# Reading a nanobody interface on a GNAT acetyltransferase

A glutamate stands on a loop of the target, just past a helical stretch, where tyrosines from separate loops of a nanobody meet it. The target is a GNAT family N-acetyltransferase from Enterobacterales, and the binder is a 116-residue nanobody (VHH). Nothing here has been assayed: the structures and all effects on binding are a model's predictions.

Target sequence: MPVRLATETDAAALIALDSVAQHEPPRAAQIRTWCGQGICYLAEEQGVVMGYGVLHYHFFGCGFIEMLMIGERYRRRGVGQALIAALKSHCRHPKLFTSTNRSNLPMQRLLLNAGFVASGQIDNLDDGDPERVFFIPAR

Starting nanobody: EVQLVESGGGLVQPGRSLTLSCAASGFTLRYYTEGWYRQAPGKQRELVAAIIEGVLFYADSVKGRFTISRDNAKNSIYLQMNSLRPEDTALYYCAAGVYHANFKYWGQGTQVTVSS

The two are predicted to dock like this:
């Protein structure tokens, strides 16, 4: 599954794919910002965008996956694994982190299947649903 | 305009059941993470149950007694609460969230009081 860097011209397709963005103007604006910053990667097949991931280096200087979004119609087709593999491949730092809530069992399964290991917890980001931190060596 | 409105709270005796409802307007619930939270007096709000990409989550304190469900046609979620205990007394909130959310939509809450 091809994964490539998104540009500003891709933002409309990503917003259309992201059902939250259709109802949340701040999310749509954030997608445009990520595309303009050159940190958004998209998965596509035959011109059809299926998901995106955002990679930055503002987690103690290490790589960090800020967002991983798979379109509802494309879930359970390996899009998440393909995006993670590509983000890991493009990571310029030896260490790659991400996080998700304790309640988000599907994302935790995806990360564990991709080879991430648990690397701590952050309380108080969401009341009563701690953020779990995950790590994988990227180089 | 996004709204979440809870209903179905009340005063009940221990061992009884209640069903909470949460109706959403201004957005489509199934595109978000949906959950029920509760806050007892003097305690932090806690996640009780959630639906995330079709997968159900329950707090250990309620597993086996509470069931979360969604009705897409009514744009609503429900919390079936069986075998209620005094420790379940709290203000119950419906919530909808986004991935990595520092931002969630919240209802106003519905009071559940379990008392003899």
């Amino acid at each position: 599954m091809p994964v490539r860097l998104a540009t500003e011209t891709d933002a409309a397709a990503l917003i259309a794919l992201d059902s939250v963005a259709q109802h949340e103007p701040p999310r749509a604006a954030q997608i445009r910002t990520w595309c303009g910053q050159g940190i958004c990667y998209l998965a596509e097949e035959q011109g059809v965008v299926m998901g995106y991931g955002v990679l930055h280096y503002h987690f103690f200087g290490c790589g960090f996956i800020e967002m991983l979004m798979i379109g509802e119609r494309y879930r359970r087709r390996g899009v998440g694994q393909a995006l993670i593999a590509a983000l890991k491949s493009h990571c310029r730092h030896p260490k790659l982190f991400t996080s998700t809530n304790r309640s988000n069992l599907p994302m935790q399964r995806l990360l564990l299947n991709a080879g991430f290991v648990a690397s701590g917890q952050i309380d108080n980001l969401d009341d009563g649903d701690p953020e779990r931190v995950f790590f994988i060596p990227a180089r | 305009e996004v709204q979440l409105v809870e209903s179905g709270g009340g005063l009940v005796q221990p061992g009884r059941s209640l069903t909470l409802s949460c109706a959403a307007s201004g957005f489509t619930l199934r595109y978000y993470t949906e959950g029920w939270y509760r806050q007892a007096p003097g305690k932090q709000r806690e996640l009780v149950a959630a639906i995330i990409e079709g997968v159900l989550f329950y707090a250990d304190s309620v597993k086996g007694r509470f069931t979360i469900s969604r009705d897409n046609a009514k744009n609503s979620i429900y919390l079936q609460m069986n075998s209620l205990r005094p420790e379940d007394t709290a203000l119950y909130y419906c919530a909808a969230g986004v991935y990595h959310a520092n931002f969630k939509y919240w209802g106003q809450g519905t009071q559940v009081t379990v008392s003899s």

Numbering runs sequentially along each chain and follows no antibody scheme. The glutamate is the target's Glu24, hydrogen-bonded to the binder's Tyr32 and Tyr105. Of the nanobody's binding loops, CDR1 also meets target Ser19, His23 and Glu72, CDR2 lies along Ser103 to Pro106, and CDR3 reaches Met67 and Ser99. Each mutant is made from, and compared with, the best design so far, called the current lead.

## 1. E53Y

What happens when E53Y trades a CDR2 glutamate for an aromatic ring?

Prediction: The mutant is far inferior by the score. Binder Glu53 rests against target Arg75 and makes a backbone hydrogen bond to Arg76, whereas the tyrosine version cannot be placed reliably. An acid probably suits these basic neighbours better than a bulky neutral ring.

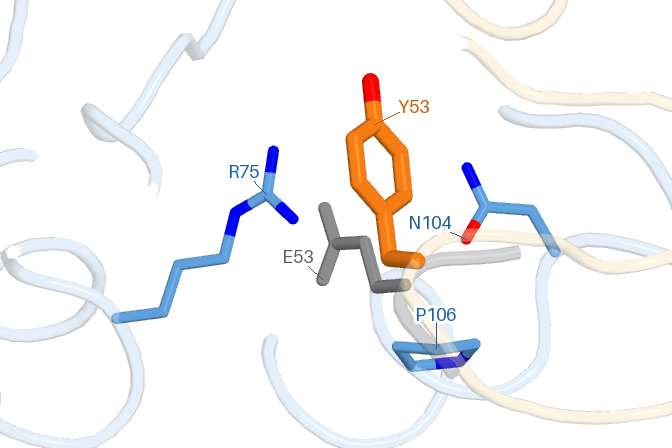
E53Y overlaid on the earlier pose, with the old side chain gray, the new one orange, and target Arg75, Asn104 and Pro106 blue. In every panel, a dashed line is a polar contact in that particular model; only those that persist from model to model count as bonds in the text.

## 2. G54D

And if G54D gives the next CDR2 position an acidic side chain?

Prediction: This mutation is predicted to boost binding, and the mutant becomes the current lead. Neither glycine nor aspartate keeps steady contact with the target, although binder His100 now leans on target Met67. Aspartate may restrict a flexible turn, but the local contacts do not explain the gain.

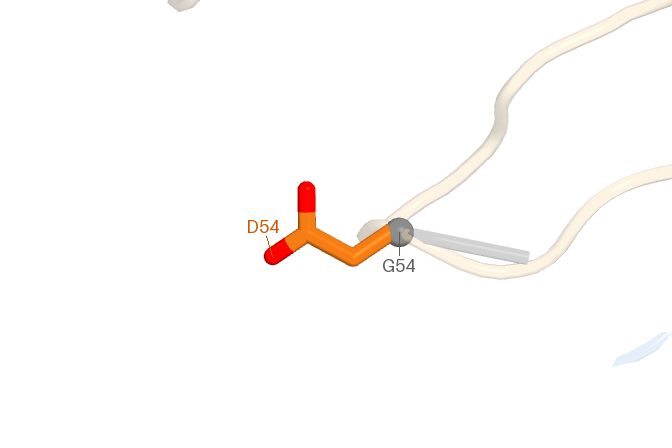
G54D, with no target residue near enough to draw.

## 3. Y99F

Does it matter if Y99F removes a hydroxyl from CDR3?

Prediction: Modelled binding diminishes sharply. Binder Tyr99 lies against target Met67 and Met107, yet with phenylalanine no dependable complex emerges. Either ring could pack on methionine, so the hydroxyl presumably has a polar role of its own.

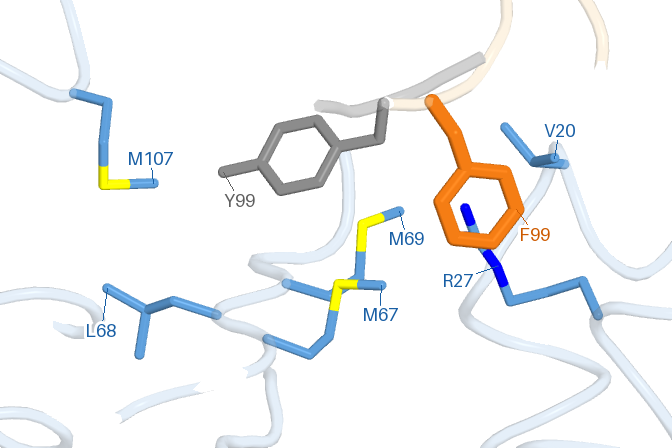
Y99F overlaid on the earlier pose, among target Arg27, Met67, Leu68 and Met107.

## 4. Y99G

What about removing that side chain altogether with Y99G?

Prediction: By the score, this mutant is greatly inferior, and Tyr99 stays. Glycine has nothing to lay against the target's methionines, and the binding geometry becomes uncertain. Lost packing and a looser CDR3 may both contribute.

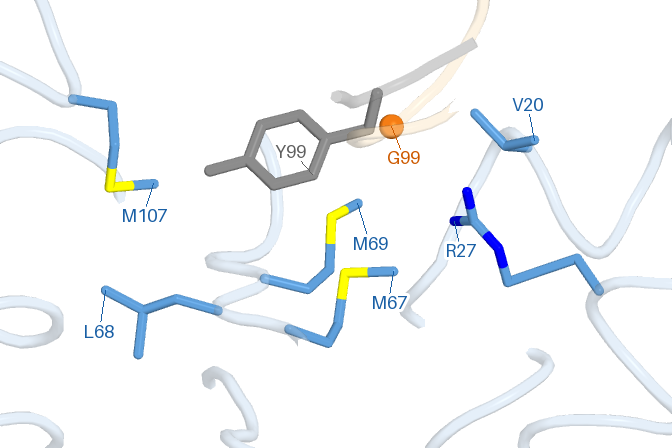
Y99G superimposed on the earlier pose, near target Val20, Met67 and Met107.

## 5. H100K

How does CDR3 respond when H100K replaces a ring with a flexible amine?

Prediction: The mutant is superior by the score, so Lys100 joins Asp54 in the current lead. In the preceding lead, His100 touches target Met67 and hydrogen-bonds to the backbone of Glu66. Lysine bonds to the backbones of both Glu66 and Ser99. Its slender chain and an amine that donates in several directions plausibly let it bridge them.

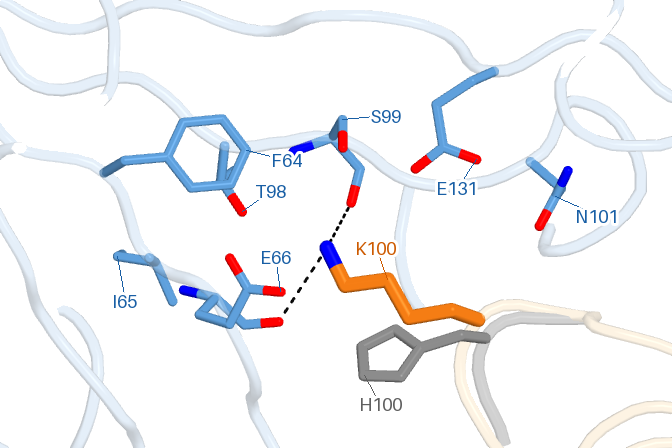
H100K with target Glu66, Ser99, Asn101 and Glu131.

## 6. R30L

Suppose R30L makes a charged CDR1 position hydrophobic: what follows?

Prediction: The mutation is predicted to diminish binding greatly. Binder Arg30 forms a salt bridge with target Glu72. Leucine cannot supply that charge pair, which may be why the nanobody no longer finds a convincing position.

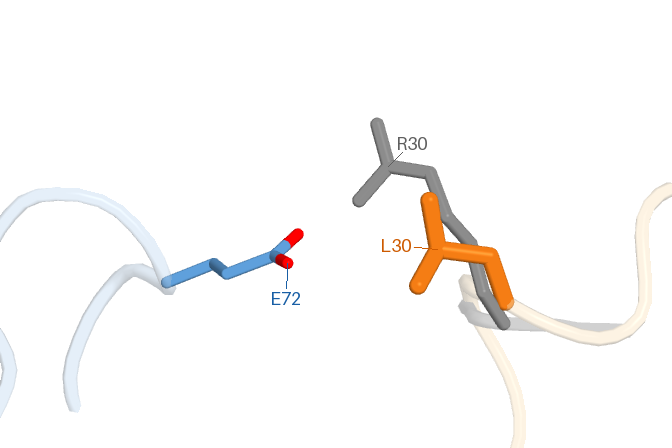
R30L overlaid on the earlier pose, opposite target Glu72.

## 7. V55L

What difference does one extra carbon make, with V55L in CDR2?

Prediction: The mutant is far inferior by the score. Binder Val55 nestles against target Leu105 and Pro106, while leucine leaves the docking uncertain. Both are hydrophobic, so shape is the likelier issue, with compact, beta-branched valine fitting where a longer chain does not.

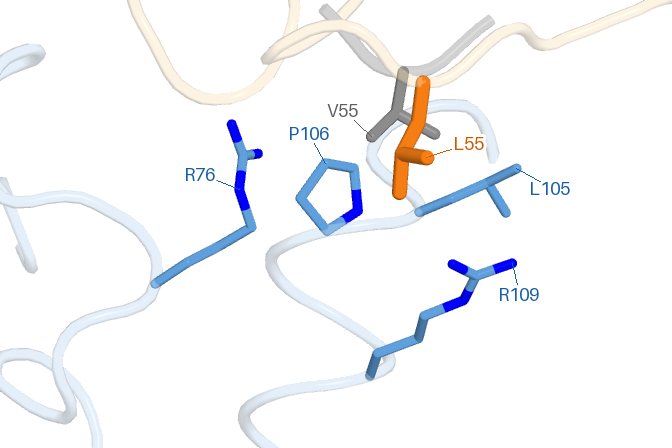
V55L beside target Arg76, Leu105, Pro106 and Arg109.

## 8. K100F

How does a nonpolar ring fare in CDR3, introduced by K100F?

Prediction: Computed binding diminishes steeply. Phenylalanine settles against target Met67 and Met107 but gives up lysine's hydrogen bonds to the Glu66 and Ser99 backbones. The new hydrophobic contact apparently cannot repay the loss of those polar links.

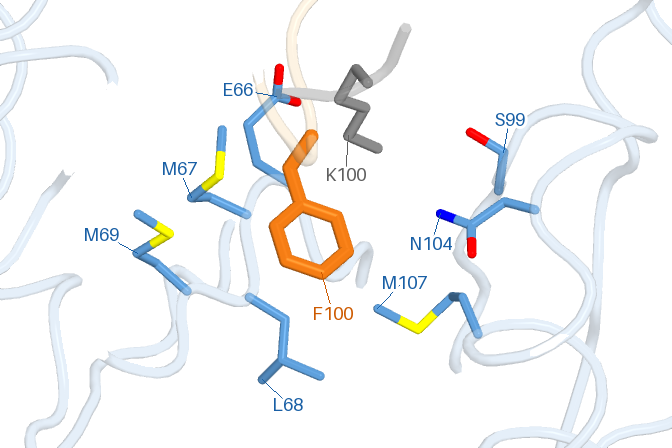
K100F among target Glu66, Met67, Ser99 and Met107.

## 9. L56W

What if L56W puts the largest side chain into CDR2?

Prediction: This mutant scores as greatly inferior. Binder Leu56 only grazes target Leu105, and the tryptophan version has no trustworthy placement. So slight a contact explains little, though the added bulk might disturb the loop itself.

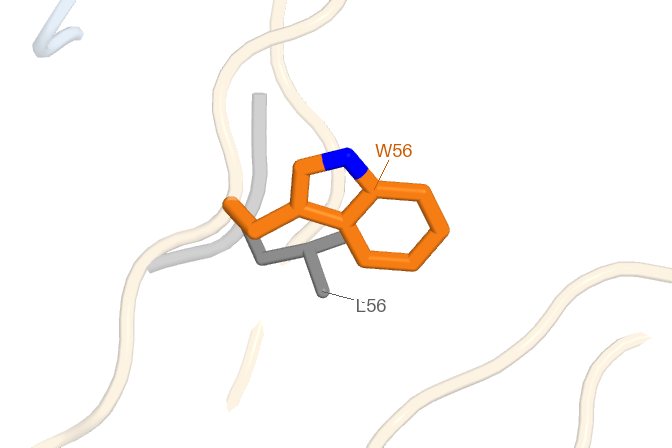
L56W overlaid on the earlier pose, with no target residue close enough to show.

## 10. K100R

Are two positive side chains interchangeable in CDR3, as in K100R?

Prediction: Arginine is predicted to diminish binding severely. Lysine's bonds to the target backbone at Glu66 and Ser99 give way to an unresolved complex. Charge alone seems insufficient, and the broad, flat guanidinium may not fit where a small amine does.

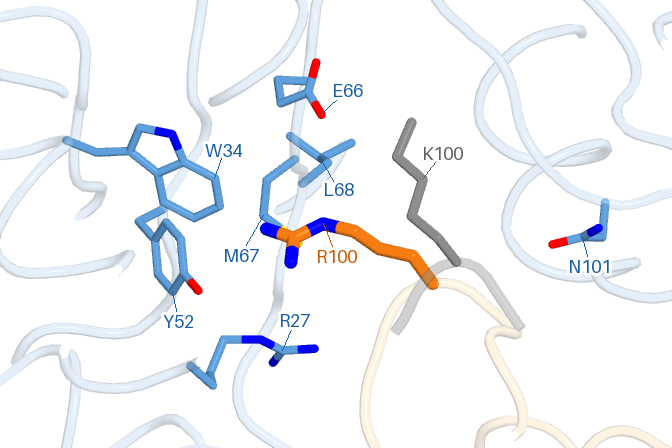
K100R superimposed on the earlier pose, near target Arg27, Trp34, Glu66 and Met67.

## 11. Y31F

What does Y31F, which removes a hydroxyl from CDR1, do?

Prediction: The result is far inferior by the score. Binder Tyr31 lies on target Ser19 and His23, and with phenylalanine the arrangement becomes unreliable. This polar helical surface may prefer a polar ring tip, although no hydrogen bond is seen that would confirm it.

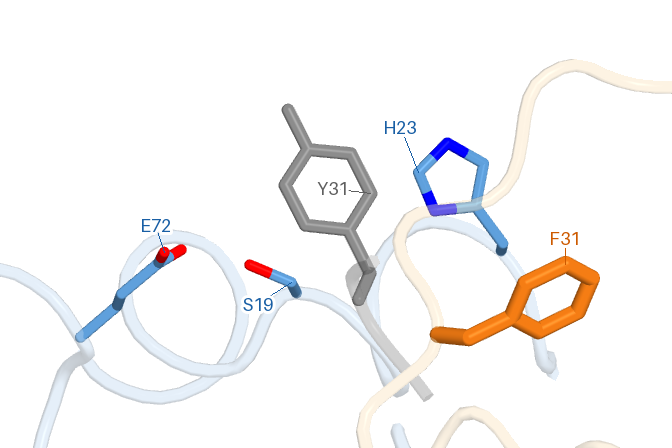
Y31F overlaid on the earlier pose, with target Ser19, His23 and Glu72.

## 12. T33R

What comes of T33R, which swaps a short CDR1 side chain for a long, charged one?

Prediction: It is predicted to boost binding greatly, and the current lead now carries Arg33, Asp54 and Lys100. Threonine has no steady partner on the target, while arginine just brushes Asn101 and Asn104. Such light contact hardly accounts for the size of the gain. Attraction to the target's acidic loop, from Asp126 to Asp129, is one possible contribution.

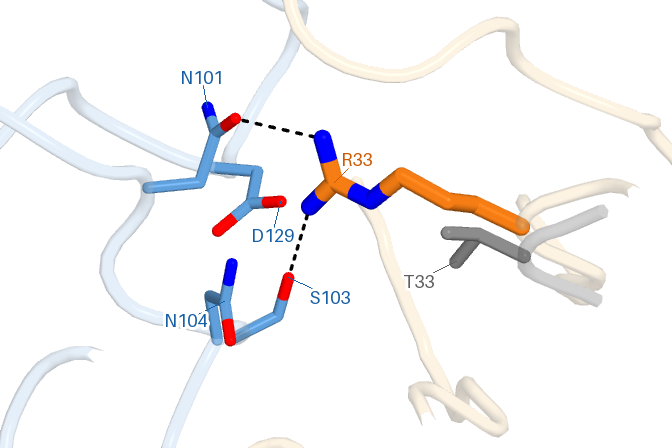
T33R with target Asn101, Ser103, Asn104 and Asp129.

## 13. F103A

What happens when F103A cuts a CDR3 ring down to a methyl group?

Prediction: Modelled binding is essentially unchanged, and the current lead keeps Phe103. Neither side chain engages the target steadily, which probably explains the tolerance. Elsewhere, binder Arg33 gains a salt bridge to target Asp126 and binder Tyr37 meets target Gly128, so added contacts need not mean a superior design.

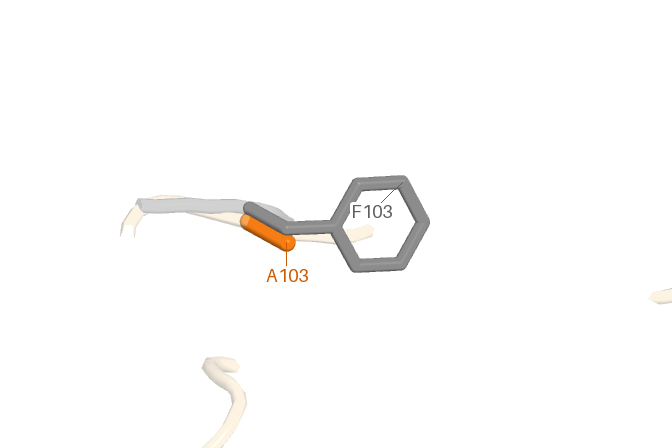
F103A, with no target residue within drawing distance.

## 14. K100Y

How does a ring with a polar tip compare with lysine, in K100Y?

Prediction: It is greatly inferior by the score. In the current lead, Lys100 lies along target Met67, bonds to the Ser99 backbone and forms a salt bridge with Glu131. Tyrosine instead rests on Met107, and the nanobody shifts. Binder Tyr32 loses its hold on target Glu24, and binder Tyr99 its backbone hydrogen bond to target Arg27, suggesting that one misfit can spread across loops.

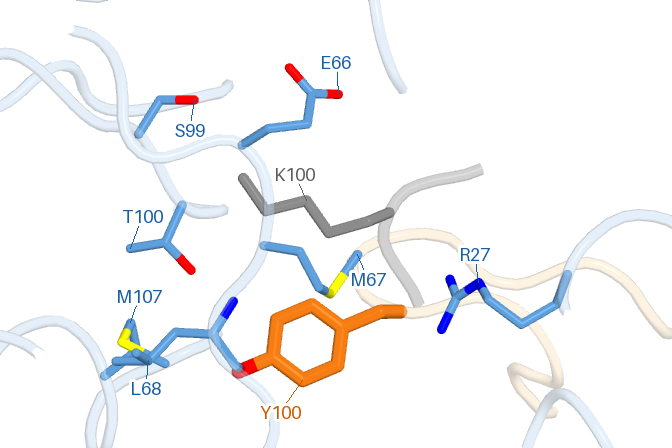
K100Y among target Arg27, Met67, Ser99 and Met107.

## 15. R30P

What is the effect of stiffening CDR1 with R30P?

Prediction: Binding is expected to diminish sharply. The salt bridge to target Glu72 disappears, and proline finds no lasting contact. Binder Tyr32 leaves target Glu24 for Asn104, and binder Lys100 comes off target Met67. New contacts, from binder Arg33 to target Asp126 and binder Tyr99 to target Met107, do not appear to compensate. As with leucine, the missing charge is a likely cause, perhaps compounded by a reshaped loop.

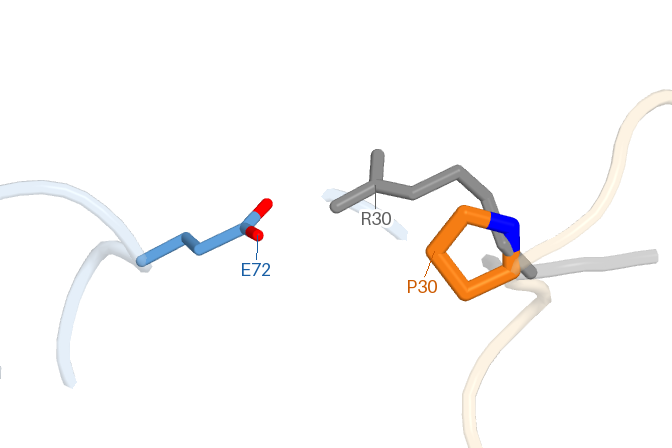
R30P opposite target Glu72.

## 16. Y32H

What changes when Y32H gives CDR1 a smaller polar ring?

Prediction: The score marks this mutant as far inferior. Binder Tyr32 both presses on target Glu24 and hydrogen-bonds to it, whereas histidine sits against target His23. The salt bridge from binder Lys100 to target Glu131 also goes. Histidine may be too short to do tyrosine's job here.

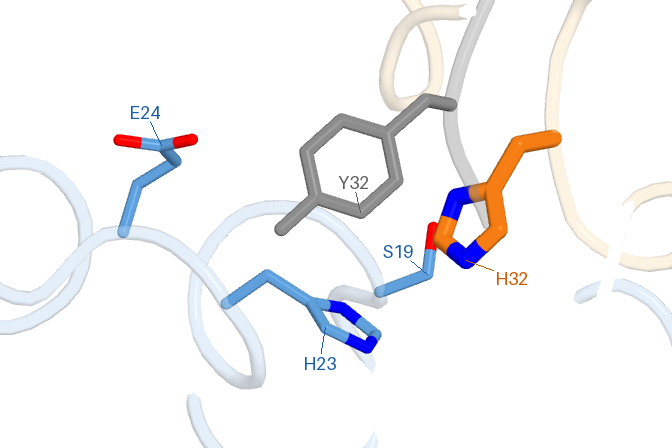
Y32H beside target Ser19, His23 and Glu24.

## 17. R33L

How does a hydrophobic side chain do at the next CDR1 position, with R33L?

Prediction: Leucine is predicted to diminish binding greatly. Arginine's light touch on target Asn101 and Asn104 gives way to a complex with no settled geometry. Since threonine and leucine both trail arginine by far, reach and positive charge probably matter in these polar surroundings.

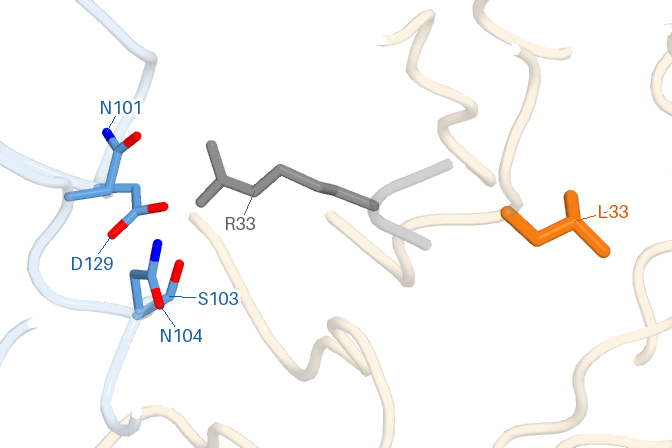
R33L overlaid on the earlier pose, with target Asn101, Ser103, Asn104 and Asp129.

## 18. I52E

What if I52E brings another acid into CDR2?

Prediction: The mutant is far inferior by the score, and Ile52 stays. Isoleucine fits against target Ser103 and Asn104, while glutamate yields no credible docking. Covering a carboxylate without a countercharge is costly, which may be the trouble here.

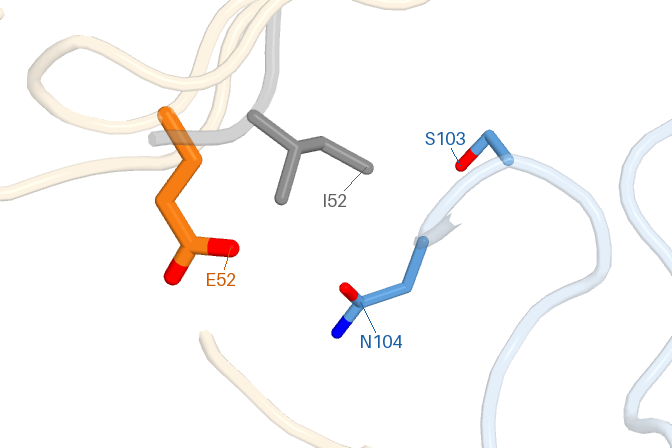
I52E superimposed on the earlier pose, beside target Ser103 and Asn104.

## What this target wants

The best design of the series carries T33R, G54D and H100K. It is far superior to the start by the score, and its interface is predicted with confidence.

Final nanobody: EVQLVESGGGLVQPGRSLTLSCAASGFTLRYYREGWYRQAPGKQRELVAAIIEDVLFYADSVKGRFTISRDNAKNSIYLQMNSLRPEDTALYYCAAGVYKANFKYWGQGTQVTVSS

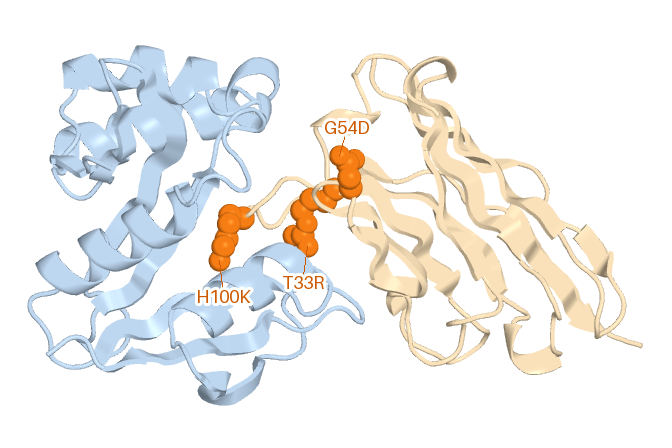
The whole final complex, with the target pale blue, the binder pale orange and the side chains changed by T33R, G54D and H100K as orange spheres.

In CDR3, the predictions favor lysine at 100, where it reaches target Met67, the Ser99 backbone and Glu131. Histidine is inferior there, and arginine, phenylalanine and tyrosine greatly so. They also favor a complete tyrosine at 99, which in the final design lies on target Met67 and hydrogen-bonds to Arg27 and the Leu68 backbone. Binder Lys104 pairs with target Asp126 and binder Tyr105 holds target Glu24, though neither is varied here. Binder position 103 tolerates alanine.

In CDR1, they favor arginine at 30 for target Glu72, tyrosine at 31 for Ser19 and His23, tyrosine at 32 for Glu24, and a long, positive arginine at 33. In CDR2, they favor beta-branched Ile52 and Val55 against the target's Ser103 to Pro106 stretch, glutamate at 53 beside target Arg75, and aspartate over glycine at 54.

The predictions argue against adding bulk at binder positions 53, 55 or 56, placing an acid at 52, stripping the hydroxyls from Tyr31 or Tyr99, and trading the interface's charged side chains for hydrophobic ones.